# Mutations at the interface between an antibody Fv and a PASTA domain-containing protein

The target was a PASTA domain-containing protein from Streptosporangiaceae. Its site comprised several strands and adjoining loops, where acidic and basic side chains lay among hydrophobic ones.

Target sequence: MGSALDRDNVHAFVCEVVEWVVDRIRHAERLPRRSRHVRLPDLTGLPVPEARLRAMEAGVTLTLVRTQPNPPPVPGMVIEQSPDPERRVRRDSAVTVWLRF

Starting antibody Fv: VH: EVQLVESGPSLVKPSQTLSLTCSVTGDSITNHRWNWIRKFPGNKLEFMGYIFSDGIAIYKPSLKSRISITRDTSKNQYFLQLNSVTAEDTATYYCARPLGKSKGGRFILAYWGQGTSVTVSS VL: DIQMTQTTSSLSASLGDGITISCRASQDITDFLNWYQQKPDGTVKLLIYYADKLQSGVPSRFSGSGSGTDYSLTISNLEQEDIATYFCQQDMALPVTFGGGTKLEIK

Predicted complex (target, then binder):
Amino acid sequence: MGSALDRDNVHAFVCEVVEWVVDRIRHAERLPRRSRHVRLPDLTGLPVPEARLRAMEAGVTLTLVRTQPNPPPVPGMVIEQSPDPERRVRRDSAVTVWLRF
Amino acid sequence: EVQLVESGPSLVKPSQTLSLTCSVTGDSITNHRWNWIRKFPGNKLEFMGYIFSDGIAIYKPSLKSRISITRDTSKNQYFLQLNSVTAEDTATYYCARPLGKSKGGRFILAYWGQGTSVTVSS
Amino acid sequence: DIQMTQTTSSLSASLGDGITISCRASQDITDFLNWYQQKPDGTVKLLIYYADKLQSGVPSRFSGSGSGTDYSLTISNLEQEDIATYFCQQDMALPVTFGGGTKLEIK
């Protein structure tokens, strides 16, 4: 099992380790020089899965708030956001989005 | 010229529902975010919530369990209902509209009603 | 929630004086700070938005300044009509929050 690494598997494994090491170095170098502020994306009009992706890419976290009781089993849509799009916030700030289903 | 006028009872008994109306002229309530703000004795101002878009209301979390904001677009009015009131809900209640419609400046509250004083007492 | 603090609850000044009212936020609000005037009759008026932008119709003797967590409202050449309570309010994040107010009295 562990000895079954052929050349292609060794290349893939090495690439993953290199990517992991680069990511660890990038994390270490970002402390304490990490960007203090990030620009908020416009999440309004997006379904939750896309809003989560955009928030992650921007370096913020989401807090989801429902505007309807007992929503149907569908992705919610963002109808309001706080803070506003284009505002600069500290990295890893919580951004609240209100959902309509 | 945009004008907002609050109306409703000045005295409400504890445990009852406080119901207020904001009558709007000079603008359509289908535009903008229409707010309710209250001022307690001792000058503390509190944002309560607003109504916007297709009648969606957003509330201050601490009030969410007992507040309702609704509207009647045909009368160009929006309403506050606050359930299960206590003496701590004694305040002057204001309706307010922000300066603009856009995402920027959502709570630059440029237009205020005159306020209506509500006392919650037995 | 973002707390807004106006340390001075009351100020006394003479006509023609200049005064400065301070407001501090519990976190960086990046200039999303508004100032309001409430007259003794209860009416409320927007004075300043975005920390330093003068609202239309407000006399130029009013000005705002500051950044980050610390903001100020300055009133120069005080007039009798300036007797009021002044509130700061953050417009950074919901729920929007207000300072406790600073009451201006004329000696």

All structures and outcomes here were computed rather than measured, so each statement about binding is a prediction drawn from a modelled interface. Numbering is sequential along each chain, and antibody residues are marked VH or VL. Each variant was made from, and compared with, the current lead, initially the starting design.

## CDR-H2 and CDR-L3

VH I58D was predicted to weaken binding greatly. In CDR-H2, the isoleucine had rested against target W98, whereas the aspartate variant could not be placed reliably on the target. A short, charged side chain was probably a poor partner for the broad face of the indole ring.

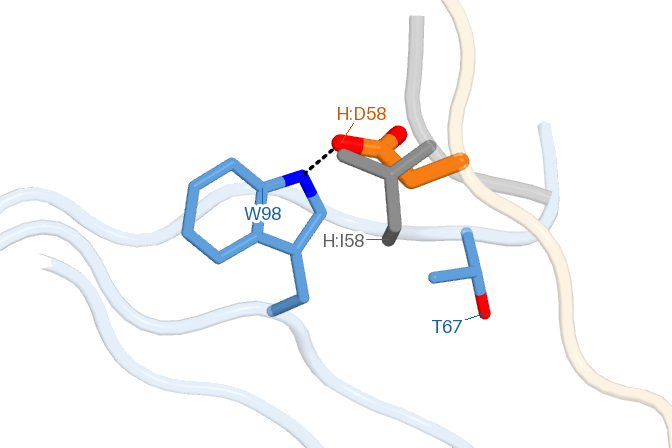
VH I58D near target T67 and W98, with the old side chain in gray, the new one in orange and target residues in blue. The close-ups each come from a single predicted structure, whose polar contacts are dashed; a bond that most other predictions lack is treated as absent in the text.

VH I56L also ranked far worse. This CDR-H2 isoleucine had fitted against target T67, I79 and R100, and with leucine no dependable complex emerged. Because the two residues share size and hydrophobicity but branch differently, the result suggested that shape mattered here.

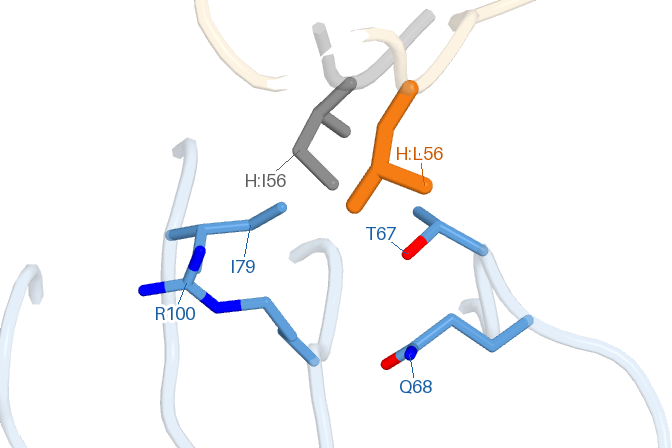
VH I56L with target T67, Q68, I79 and R100.

With VL D91S, predicted binding was essentially unchanged, and aspartate was kept. Both residues hydrogen-bonded to target R87 through the CDR-L3 backbone, which may explain why the side chain could be exchanged. Elsewhere, VH R106 lost its packing against target D84 at no evident cost.

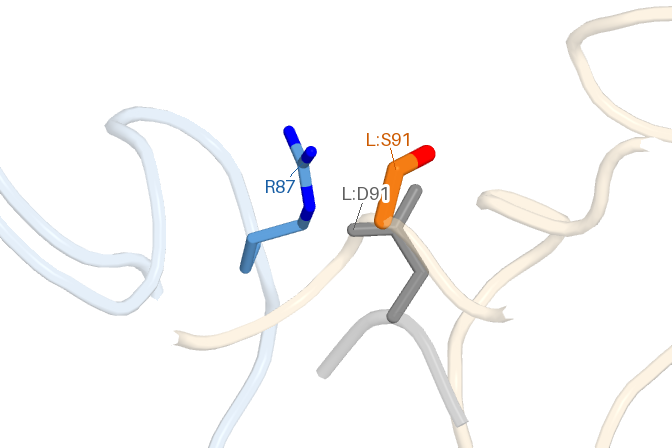
VL D91S beside target R87.

VH Y50K made predicted binding much weaker. The CDR-H2 tyrosine had formed a hydrogen bond to target E80, while the lysine variant had no well-defined binding arrangement. Although lysine can pair with glutamate, its flexible chain may have been unable to replace a hydroxyl held in position by a rigid ring.

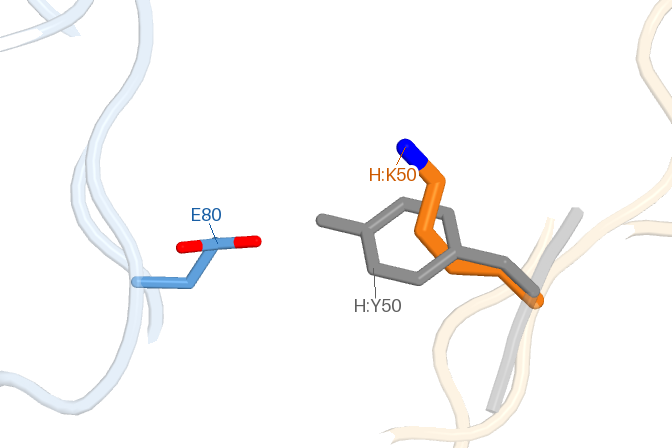
VH Y50K, laid onto the earlier design's pose, with target E80.

## CDR-L1 and the VH loops

The combination of VL T30Y, F32Y and A93S was predicted to strengthen binding and became the current lead. In CDR-L1, VL T30 had only grazed target R88, but the larger tyrosine lay against target H37 and hydrogen-bonded to it. VL Y32 preserved the phenylalanine's contact with target R87, and VL S93 in CDR-L3, like the alanine, only brushed target S82 and P83. The new contacts at VL position 30 offered a plausible explanation, although none of the mutations was tested alone.

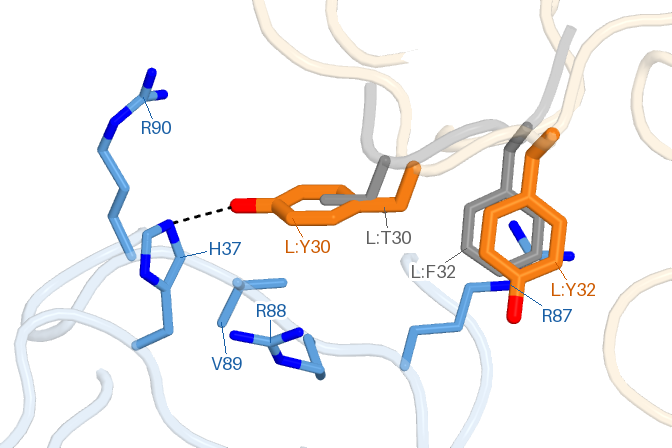
VL T30Y and F32Y with target H37, R87, R88, V89 and R90.

A variant carrying VH D54S, VH R106T and VL Y30V ranked worse and was discarded. In CDR-H3, VH R106 had formed salt bridges with target E80 and D84 and a hydrogen bond to the backbone of target Q81. Threonine instead used its backbone to bond to target D84 and leaned on target R87. VL V30 touched target H37 and R88 but lacked the tyrosine's hydrogen bond, while VH S54 in CDR-H2 gave up a marginal contact with target R100.

Other contacts shifted too: VH R33 and K103 gained salt bridges, while VH G104 and VL M92 lost backbone bonds to target R87. The lost polar interactions may have outweighed the gains, but the decline could not be assigned to one mutation.

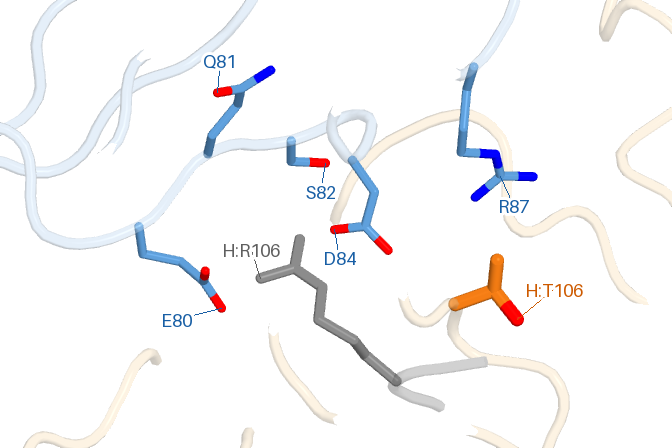
VH R106T with target E80, Q81, S82, D84 and R87.

Together, VH Y50N, S53W and I58F were predicted to weaken binding sharply. Of these CDR-H2 residues, the tyrosine had bonded to target E80 and the isoleucine had contacted target W98, while the serine had no consistent partner. Asparagine may have been too short, or the new rings too bulky, but the modelled complex was too uncertain to distinguish these possibilities.

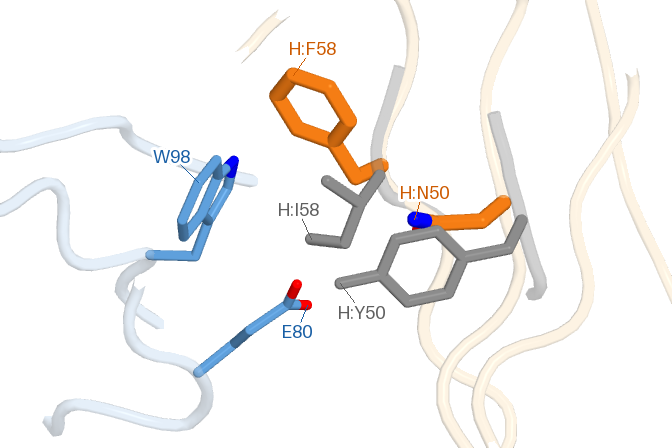
VH I58F and Y50N with target E80 and W98.

## CDR-H3 and CDR-L3 around target R87

VH G104S left the ranking about level and was not carried forward. The glycine's backbone had hydrogen-bonded to target R87, whereas serine made only glancing contact with target D84 and R87. Gains elsewhere may have compensated, since VH D54 formed a salt bridge with target R100 and VH K103 engaged target D42 and T44.

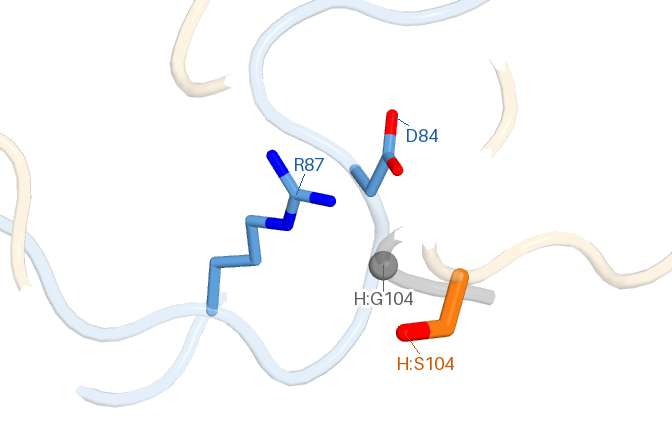
VH G104S near target D84 and R87.

VL M92Q made predicted binding much stronger and was adopted into the current lead. The methionine had packed against target P83 and bonded through its backbone to target R87. Glutamine kept that bond and traded the packing for a hydrogen bond to the backbone of target R88, while VL Y30 gained contact with target V89. The amide probably suited this position because it could satisfy a polar backbone group in a way that methionine could not.

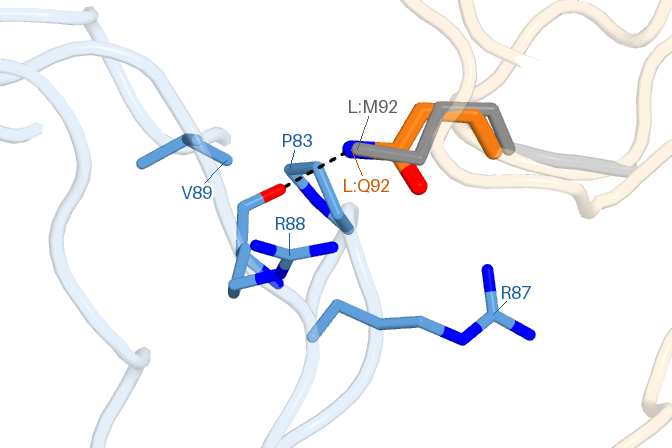
VL M92Q with target P83, R87, R88 and V89.

VH S102D had no appreciable effect on predicted binding, so serine stayed. Neither residue at this CDR-H3 position made lasting contact with the target. VL D91 gained a salt bridge to target R87 as VL Q92 lost its backbone bond to the same residue, and these changes may have offset each other.

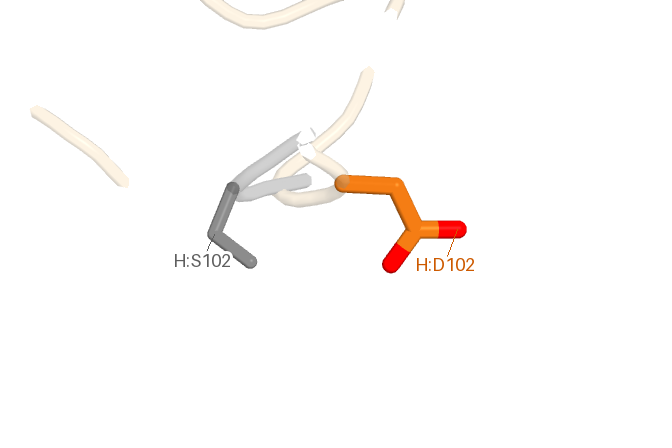
VH S102D, with no target residue close enough to be drawn.

## The target E80 region and the surrounding CDR3 loops

Introduced into the updated lead, VH Y50K again ranked far worse. The mutation removed the tyrosine that bonded to target E80, and once more no trustworthy placement was found. The same result in two backgrounds suggested that opposite charge alone was insufficient at this position.

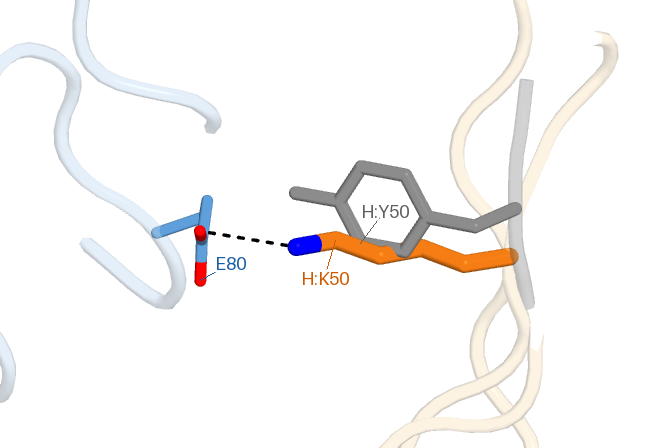
VH Y50K beside target E80.

Predicted binding held steady with VH L99K, which was not retained. Neither leucine nor lysine at this CDR-H3 position consistently reached the target, so the added charge apparently found no partner there.

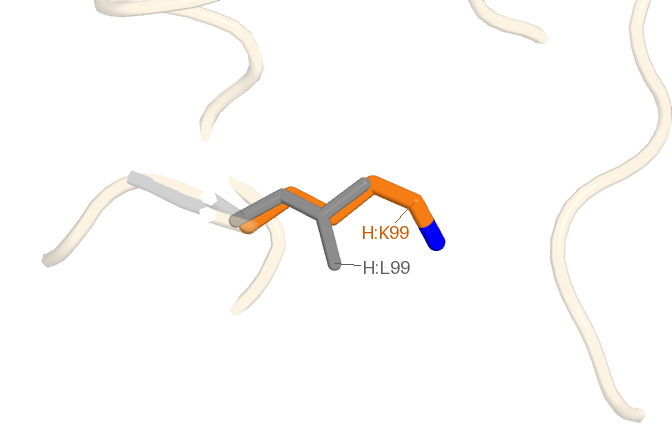
VH L99K, with no target residue near enough to be shown.

Combining VH F52L, VH I108V and VL S93P gave much weaker predicted binding, and the current lead stood. In CDR-H2, VH F52 had spanned target I79 and E80, but leucine reached only the glutamate. VH position 108 in CDR-H3 had no regular target contact before or after, and VL P93 lay against target P83 as serine had. The lost aromatic surface or proline's constraint on the backbone could have contributed, although the small change in contacts did not fully explain so large a decline.

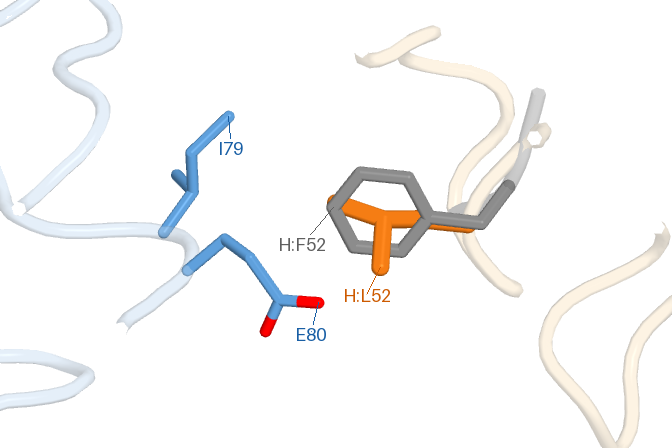
VH F52L with target I79 and E80.

VL V96L ranked better and became the current lead. Neither side chain at this CDR-L3 position made sustained target contact. However, VH I58 gained packing against target E80 and VL D91 formed a salt bridge with target R87, while VH R106 lost its bond to the target Q81 backbone and its packing against target D84. The effect was presumably indirect, perhaps because the larger side chain adjusted how neighbouring loops sat.

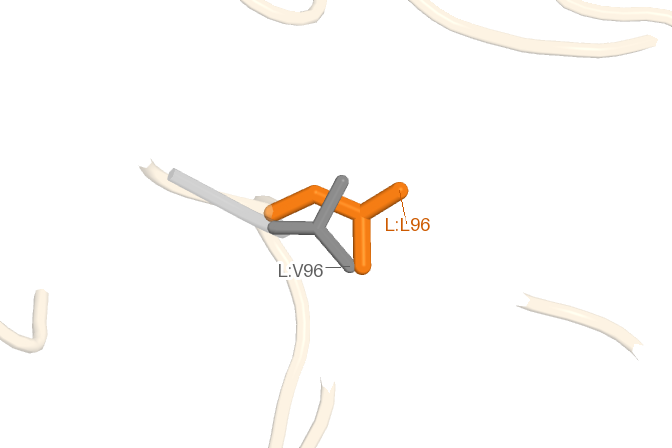
VL V96L, with no target residue close enough to be drawn.

In this new background, VH S102D again ranked about the same and was set aside. As before, neither serine nor aspartate engaged the target consistently.

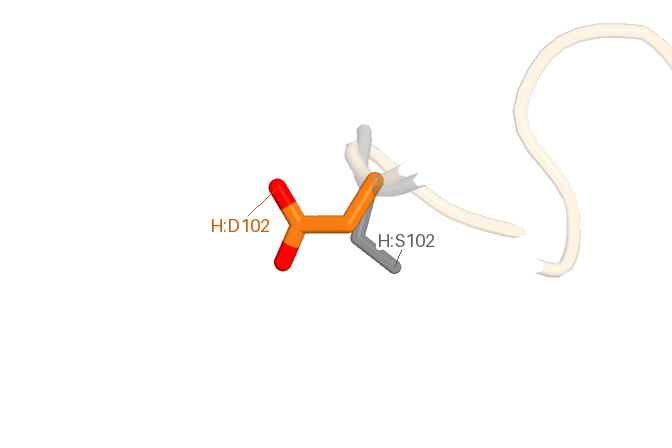
VH S102D, with no target residue near enough to be shown.

## The interface as a whole

The best design carried VL T30Y, F32Y, M92Q, A93S and V96L, with VH unchanged. It ranked far better than the starting design, and its interface was predicted with confidence.

Its sequence was: VH: EVQLVESGPSLVKPSQTLSLTCSVTGDSITNHRWNWIRKFPGNKLEFMGYIFSDGIAIYKPSLKSRISITRDTSKNQYFLQLNSVTAEDTATYYCARPLGKSKGGRFILAYWGQGTSVTVSS VL: DIQMTQTTSSLSASLGDGITISCRASQDIYDYLNWYQQKPDGTVKLLIYYADKLQSGVPSRFSGSGSGTDYSLTISNLEQEDIATYFCQQDQSLPLTFGGGTKLEIK

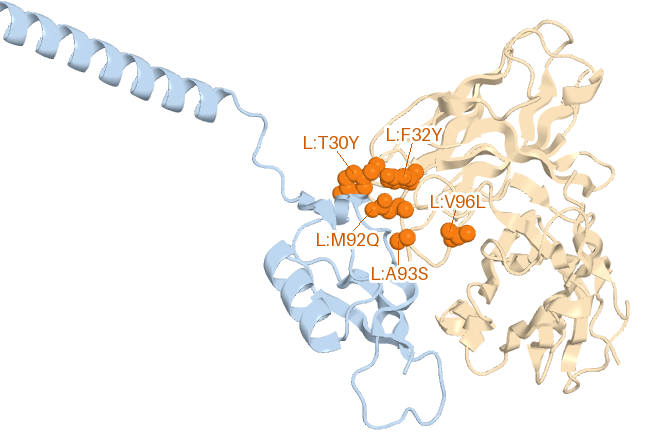
The whole final complex, with the target in pale blue, the binder in pale orange and side chains that differ from the start as orange spheres.

On the VH side, the predictions favored a closely fitted CDR-H2, with VH Y50 offering a hydroxyl to target E80, VH I56 against target T67, I79 and R100, and VH I58 against target W98. They also supported keeping aromatic VH F52 over target I79 and basic VH R106 beside target D84, although these were changed only in combinations. VH R33 paired with target E80 but was never varied.

On the VL side, the predictions most clearly favored glutamine at position 92, bonding to the backbone of target R88, and also preferred leucine to valine at position 96. Tyrosines at VL positions 30 and 32, against target H37 and R87, were favored as a group with VL S93. Adding charge at VH positions 99 and 102, which lacked target partners, brought no predicted benefit. The clearest substitutions to avoid were lysine at VH position 50, aspartate at VH position 58 and even the closely related leucine at VH position 56.